# Fitting a nanobody to a Leptospira DUF4325 protein

A surface that mixes oily and polar groups poses two problems at once. A binder has to cover the hydrophobic side chains closely, while giving any polar group it buries a hydrogen-bond partner to replace the water it displaces. The site considered here, on a DUF4325 domain-containing protein from Leptospira, is such a surface, formed by helices, a strand and nearby loops.

The target sequence, which may be one domain of the protein, is: MVLKLLDYVSNGSSAMEGNEIFEILLNLLETNENISISFKGLGAVSSSFVNSAFIRLLDKYSFNEIQKRIKFIDTLKIHNNLIKQRFQFETSTRLTNTKV

The starting binder is a 119-residue nanobody (VHH): QVQLVESGGGLVQPGGSLRLSCAASGFLLSDNNTYWVRQAPGKGPEWLSHMSADGSYIKYTDSVKGRFTISRDNAKNTLYLQMNSLKPDDTAVYYCVAFYFDYVLRLYWGQGTQVTVSS

Residues are numbered sequentially along each chain, not by an antibody numbering scheme. All structures here are computed, and the effects on binding are estimates that no experiment has tested. Each design makes one substitution in the reference, the best binder so far, which at first is the starting nanobody.

## 1. L107P

Binding after L107P is predicted to be worse than that of the reference. In the binder's CDR3, L107 rests against target F63 and forms a backbone hydrogen bond to target Q67. Proline has no amide hydrogen and restricts the backbone, so it could disturb both contacts, although the variant cannot be placed reliably on the target.

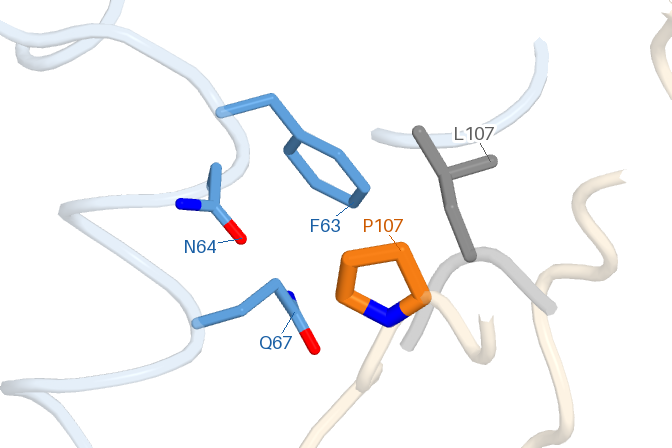
L107P near target F63, N64 and Q67, with the old side chain in gray, the new one in orange and target residues in blue. Here and below, any dashes link polar atoms that lie close in one sampled model; the description keeps to bonds found in a majority of the models.

## 2. F99I

Modeling F99I suggests poorer binding. The ring of binder F99, also in CDR3, lies against F63, F87 and Q88 on the target's helices. Isoleucine is hydrophobic too, but its shorter, branched shape may not span that patch. The model offers no dependable arrangement to check this against.

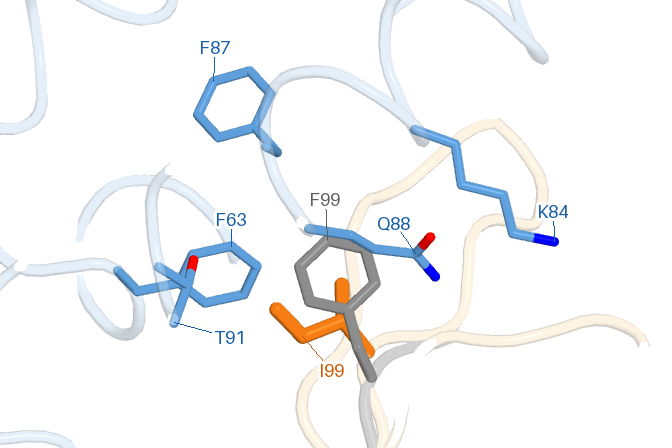
F99I beside target F63, K84, F87, Q88 and T91.

## 3. F101W

Following F101W, the nanobody is expected to bind more weakly. CDR3 residue F101 sits among target F72, N80, I83 and K84, between the strand and a helix. Tryptophan's double ring may be too bulky for this space, though the variant's position is uncertain.

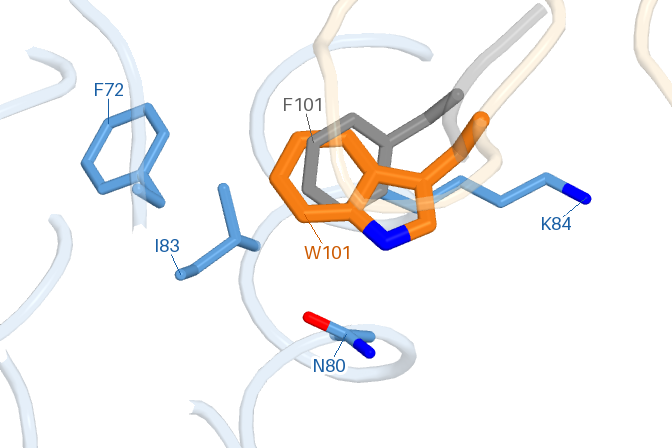
F101W among target F72, N80, I83 and K84.

## 4. F101L

When F101L is applied, the modeled association with the target weakens. Leucine keeps the hydrophobic character but gives up the flat ring that meets those same four target residues. No clear binding mode emerges. With a larger and a smaller residue both falling short, shape appears to matter here.

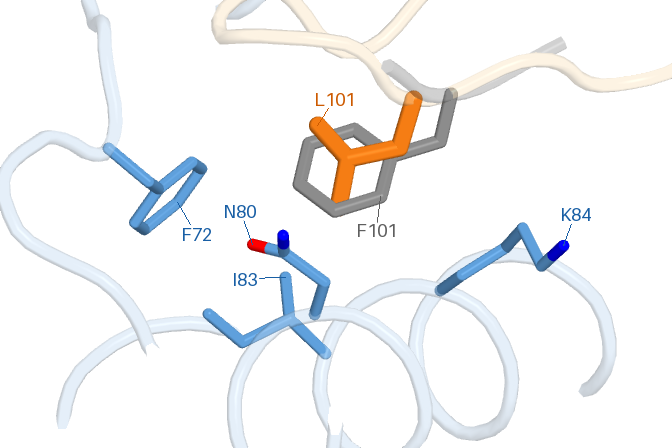
F101L with target F72, N80, I83 and K84.

## 5. L107S

Predicted binding after L107S falls below that of the reference. Serine could still make the backbone hydrogen bond to target Q67, but it has little surface to lay on target F63. This hints that the leucine side chain itself contributes, although the complex is not modeled with confidence.

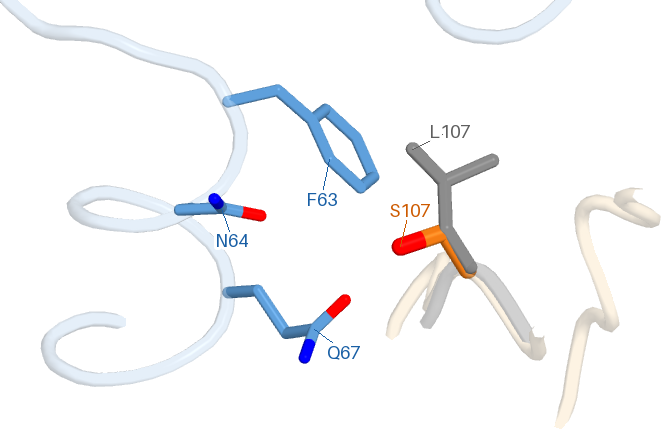
L107S, laid onto the earlier design's pose, near target F63, N64 and Q67.

## 6. L105V

The calculation for L105V suggests much better binding. In CDR3, L105 touches three target phenylalanines, F63, F72 and F87. Valine keeps F63 and F87 and lets go of F72, while binder L107 gains a contact with target T91. A shorter side chain may let the loop settle more comfortably, and valine's branching suits an extended backbone. L105V enters the reference.

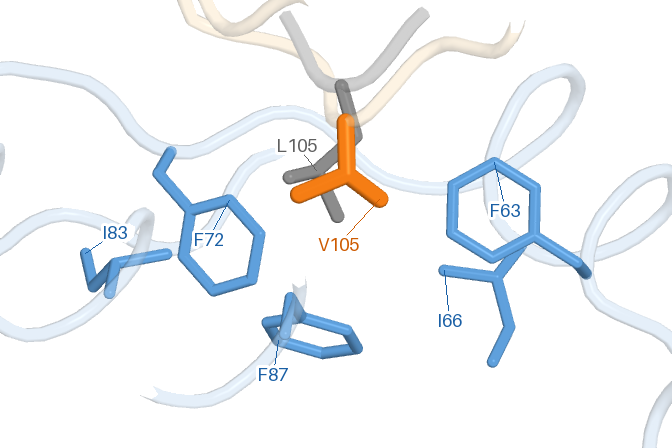
L105V amid target F63, I66, F72, I83 and F87.

## 7. Y103N

Following Y103N, the binder is predicted to hold the target more strongly. CDR3 residue Y103 pairs with target F72 through a backbone-to-backbone hydrogen bond. Asparagine preserves that bond and adds another from its side chain to the F72 backbone. A short amide seems well placed to satisfy the target's strand in this setting. The reference now carries Y103N/L105V.

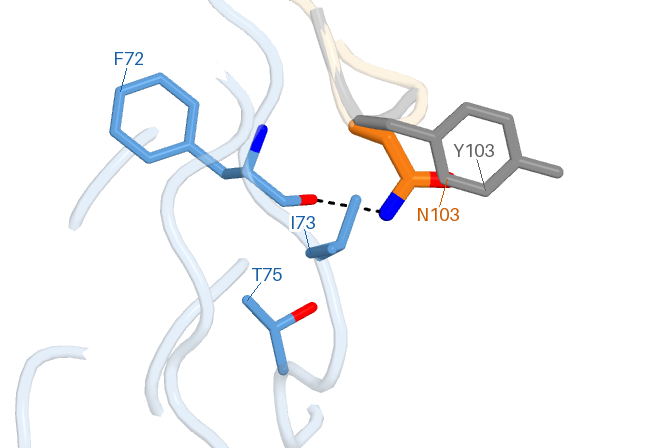
Y103N next to target F72, I73 and T75.

## 8. K59Q

With K59Q, computed binding stays about the same. Binder K59, in CDR2, hydrogen bonds to target N97, whereas glutamine only grazes target T96 and N97. The lost bond seems to be worth little, perhaps because water competes for it at this loop. The reference keeps K59.

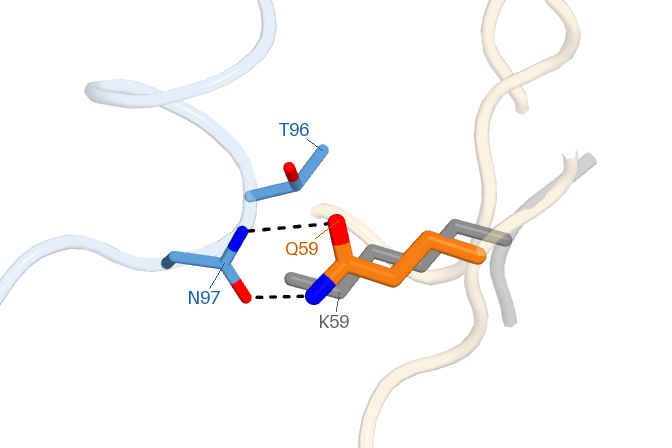
K59Q near target T96 and N97.

## 9. R106W

Binding after R106W is predicted to be far worse than that of the reference. R106, in CDR3, lies against target Q67. Exchanging a flexible, charged chain for a broad, rigid ring may disrupt how the loop sits, but the variant has no trustworthy placement from which to tell.

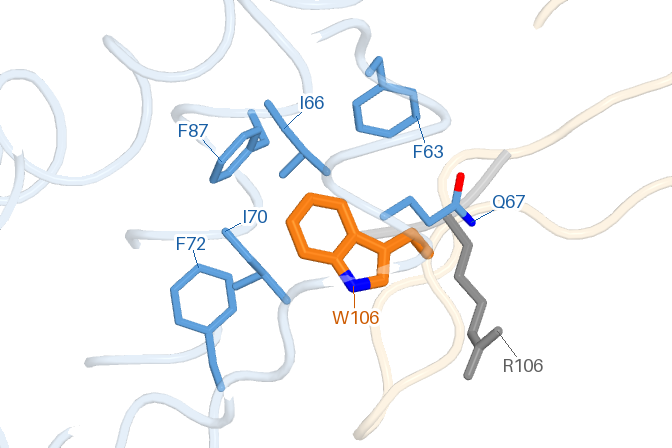
R106W with target F63, I66, Q67, I70, F72 and F87.

## 10. R106I

Modeling R106I points to poorer binding. Isoleucine still leans on target Q67, as arginine does, but nearby binder V104 loses its own contact with Q67. The branched side chain may shift the loop, and it also removes a positive charge.

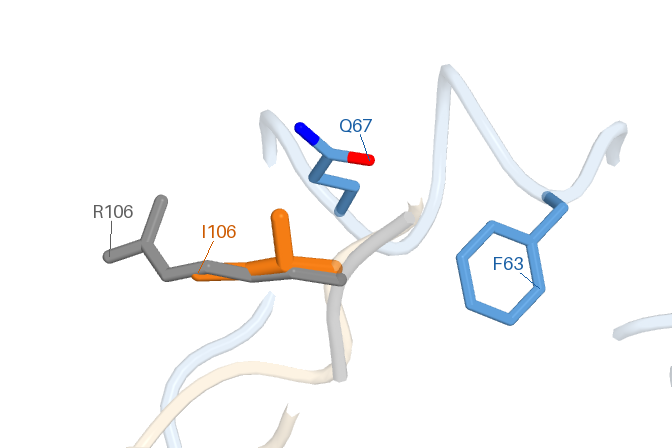
R106I beside target F63 and Q67.

## 11. R106N

Following R106N, the nanobody is expected to bind more weakly. Asparagine keeps the packing against target Q67 and adds a hydrogen bond to it, and binder N103 gains contact with target K71. These contacts do not explain the decline. All three replacements lack arginine's charge and long, flexible chain, either of which could matter.

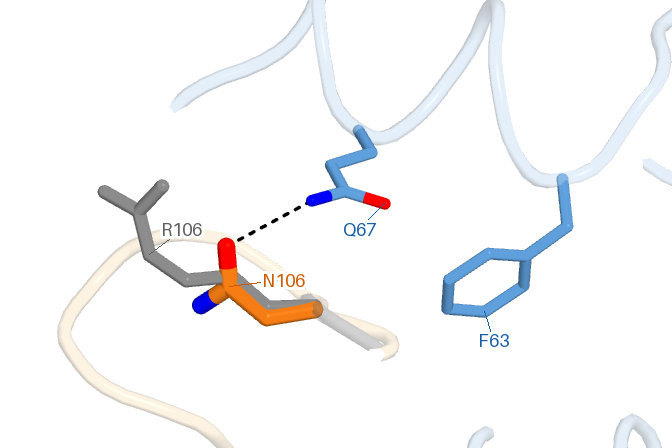
R106N beside target F63 and Q67.

## 12. F99P

When F99P is applied, the predicted interaction weakens sharply. In the current reference, binder F99 covers target F63, K84, F87 and Q88. Proline removes the aromatic surface and constrains the start of CDR3. Either change could be costly, and the model does not settle on a convincing complex.

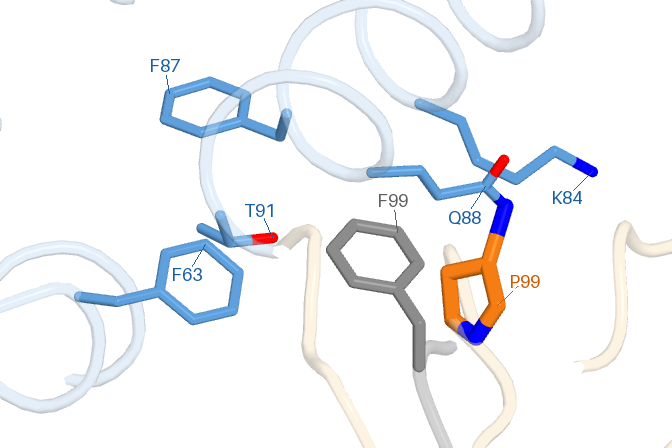
F99P near target F63, K84, F87, Q88 and T91.

## 13. F101V

Computed binding after F101V is far worse than that of the reference. Valine is smaller still than leucine and probably cannot bridge target F72, N80, I83 and K84 as phenylalanine does. An unfilled space is a plausible cause, though the bound geometry is unresolved.

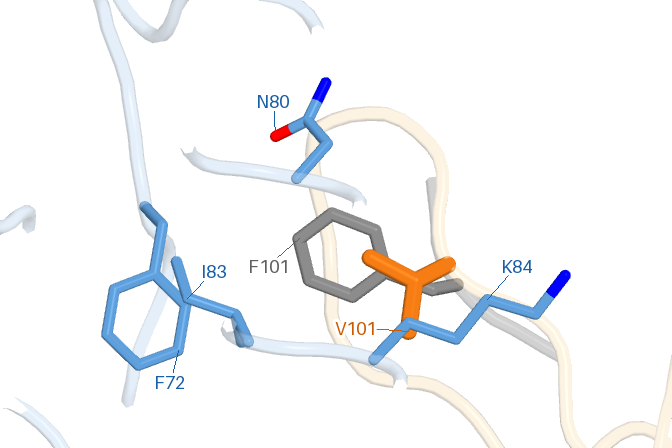
F101V among target F72, N80, I83 and K84.

## 14. F101Y

The model of F101Y suggests better binding. Tyrosine keeps the packing against target N80, I83 and K84, gives up F72, and forms a hydrogen bond to N80. Binder N103 also gains hydrogen bonds to target T75 and N80. The single ring apparently preserves the fit, while the hydroxyl helps build a small polar network. The reference becomes F101Y/Y103N/L105V.

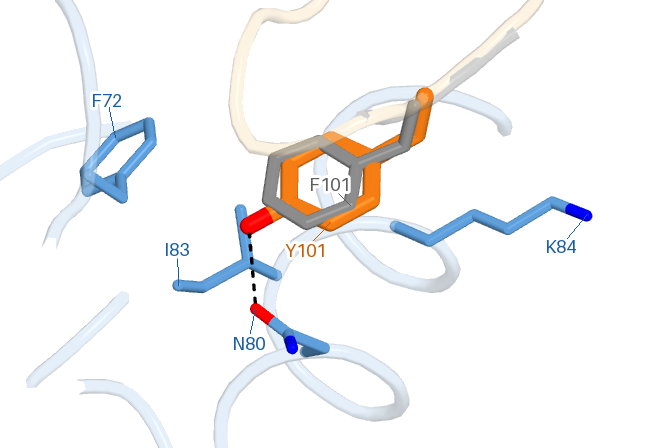
F101Y with target F72, N80, I83 and K84.

## 15. F99Q

Following F99Q, the binder is predicted to bind much more weakly. Glutamine puts a polar amide where a ring meets target F63, F87 and Q88, and no reliable structure results. Since isoleucine and proline also fare worse, the position probably needs a broad aromatic face.

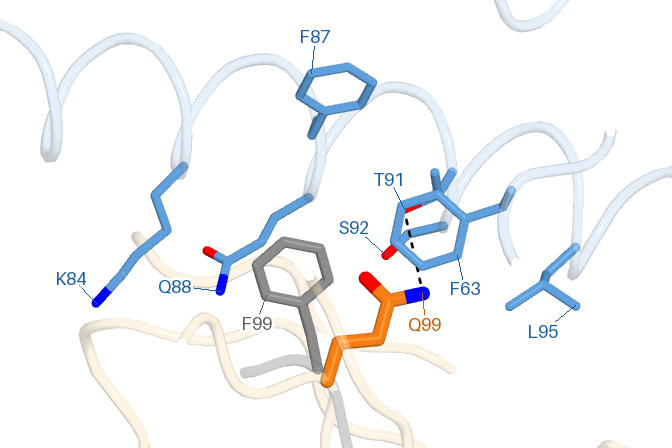
F99Q near target F63, K84, F87, Q88, T91, S92 and L95.

## 16. N103E

With N103E, the modeled interaction weakens. Glutamate keeps the backbone pairing with target F72 but loses asparagine's other hydrogen bonds, to the F72 backbone, T75 and N80. An amide can both donate and accept hydrogen bonds, whereas a carboxylate only accepts them and is costly to remove from water. Both differences could contribute.

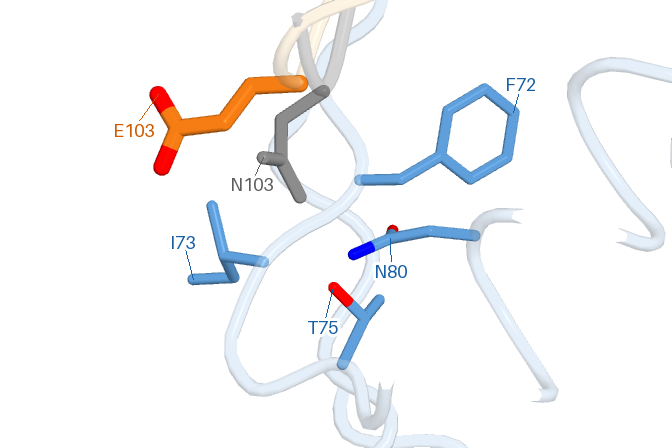
N103E next to target F72, I73, T75 and N80.

## 17. N103Y

Predicted binding after N103Y, which restores the starting residue, is on par with that of the reference. Tyrosine retains the backbone pairing with target F72 and trades the side-chain hydrogen bonds for packing on target N80. Binder H50 also gains a hydrogen bond to target T96. Asparagine's advantage in design 7 thus appears to depend on its surroundings, which now include Y101. The reference keeps N103.

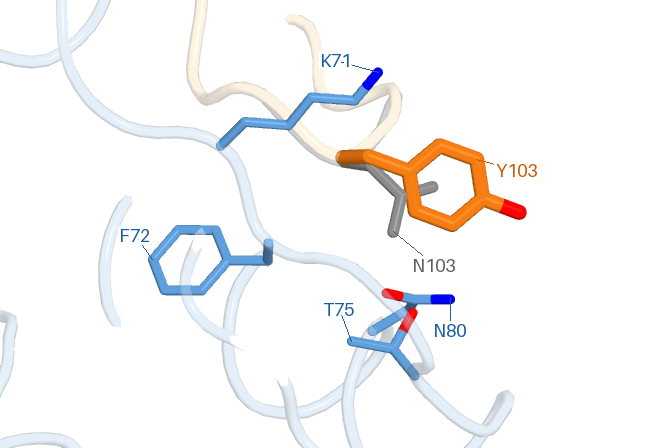
N103Y beside target K71, F72, T75 and N80.

## 18. Y35F

Modeling Y35F indicates better binding. Binder Y35, in CDR1, touches target S92 and hydrogen bonds to it. Without the hydroxyl, the ring lies against target T91, L95 and T96 instead. Binder N33 gains a hydrogen bond to the backbone of target Q88, and the contact with T91 passes from binder L107 to F99. Packing on leucine and the threonine methyl groups may be worth more than the lost bond. Y35F joins the reference.

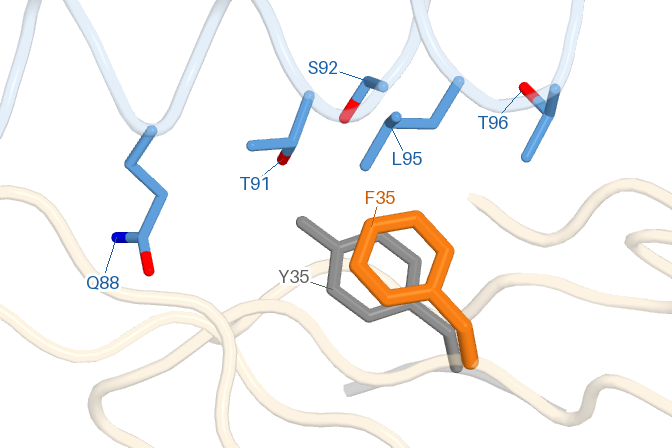
Y35F with target Q88, T91, S92, L95 and T96.

## 19. L107Y

Following L107Y, the nanobody is expected to bind more weakly. Binder L107 now touches target F63 and L95. Tyrosine keeps F63 and the backbone bond to Q67, but exchanges L95 for packing and a hydrogen bond with target T91. Binder F99 loses T91, while binder F35 gains target S92. The larger ring may be displacing useful hydrophobic contacts, so the reference keeps leucine.

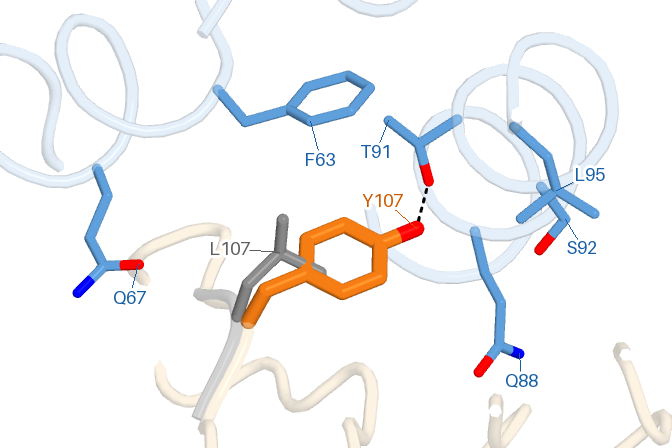
L107Y near target F63, Q67, Q88, T91, S92 and L95.

## The final binder

The best design overall is Y35F/F101Y/Y103N/L105V. It is predicted to bind far better than the starting nanobody, and its interface is modeled with confidence.

Its sequence is: QVQLVESGGGLVQPGGSLRLSCAASGFLLSDNNTFWVRQAPGKGPEWLSHMSADGSYIKYTDSVKGRFTISRDNAKNTLYLQMNSLKPDDTAVYYCVAFYYDNVVRLYWGQGTQVTVSS

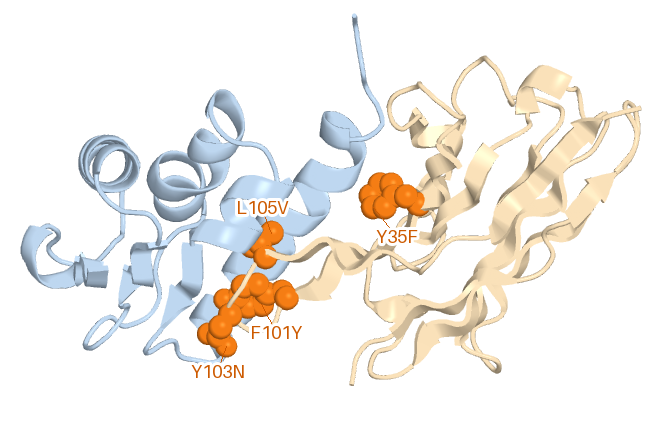
The final complex, with the target in pale blue, the binder in pale orange and the side chains that differ from the start as orange spheres.

## What this target wants from a binder

The predictions favor closely sized hydrophobic side chains on the target's helices. In CDR3, that means phenylalanine at 99 against target F87, Q88 and T91, a compact valine at 105 against F63 and F87, and leucine at 107 against F63 and L95. In CDR1, phenylalanine at 35 is preferred to tyrosine over target T91, L95 and T96.

Near target N80 and the strand, the models favor a ring that can also hydrogen bond, tyrosine, at binder position 101. Position 103 pairs with the F72 backbone and, alongside Y101, takes asparagine or tyrosine about equally well. Arginine is the best residue tried at 106, for reasons the contacts leave open, while 59 tolerates glutamine. Binder D31, N32, N33, W47, H50 and V104 also touch the target, but their preferences are untested.

The predictions argue against proline or polar replacements at 99 and 107, aliphatic residues at 99 and 101, tryptophan at 101 and 106, and glutamate at 103. They also caution against choosing a substitution for an extra hydrogen bond alone, since R106N and L107Y each add one and are both predicted to bind less well.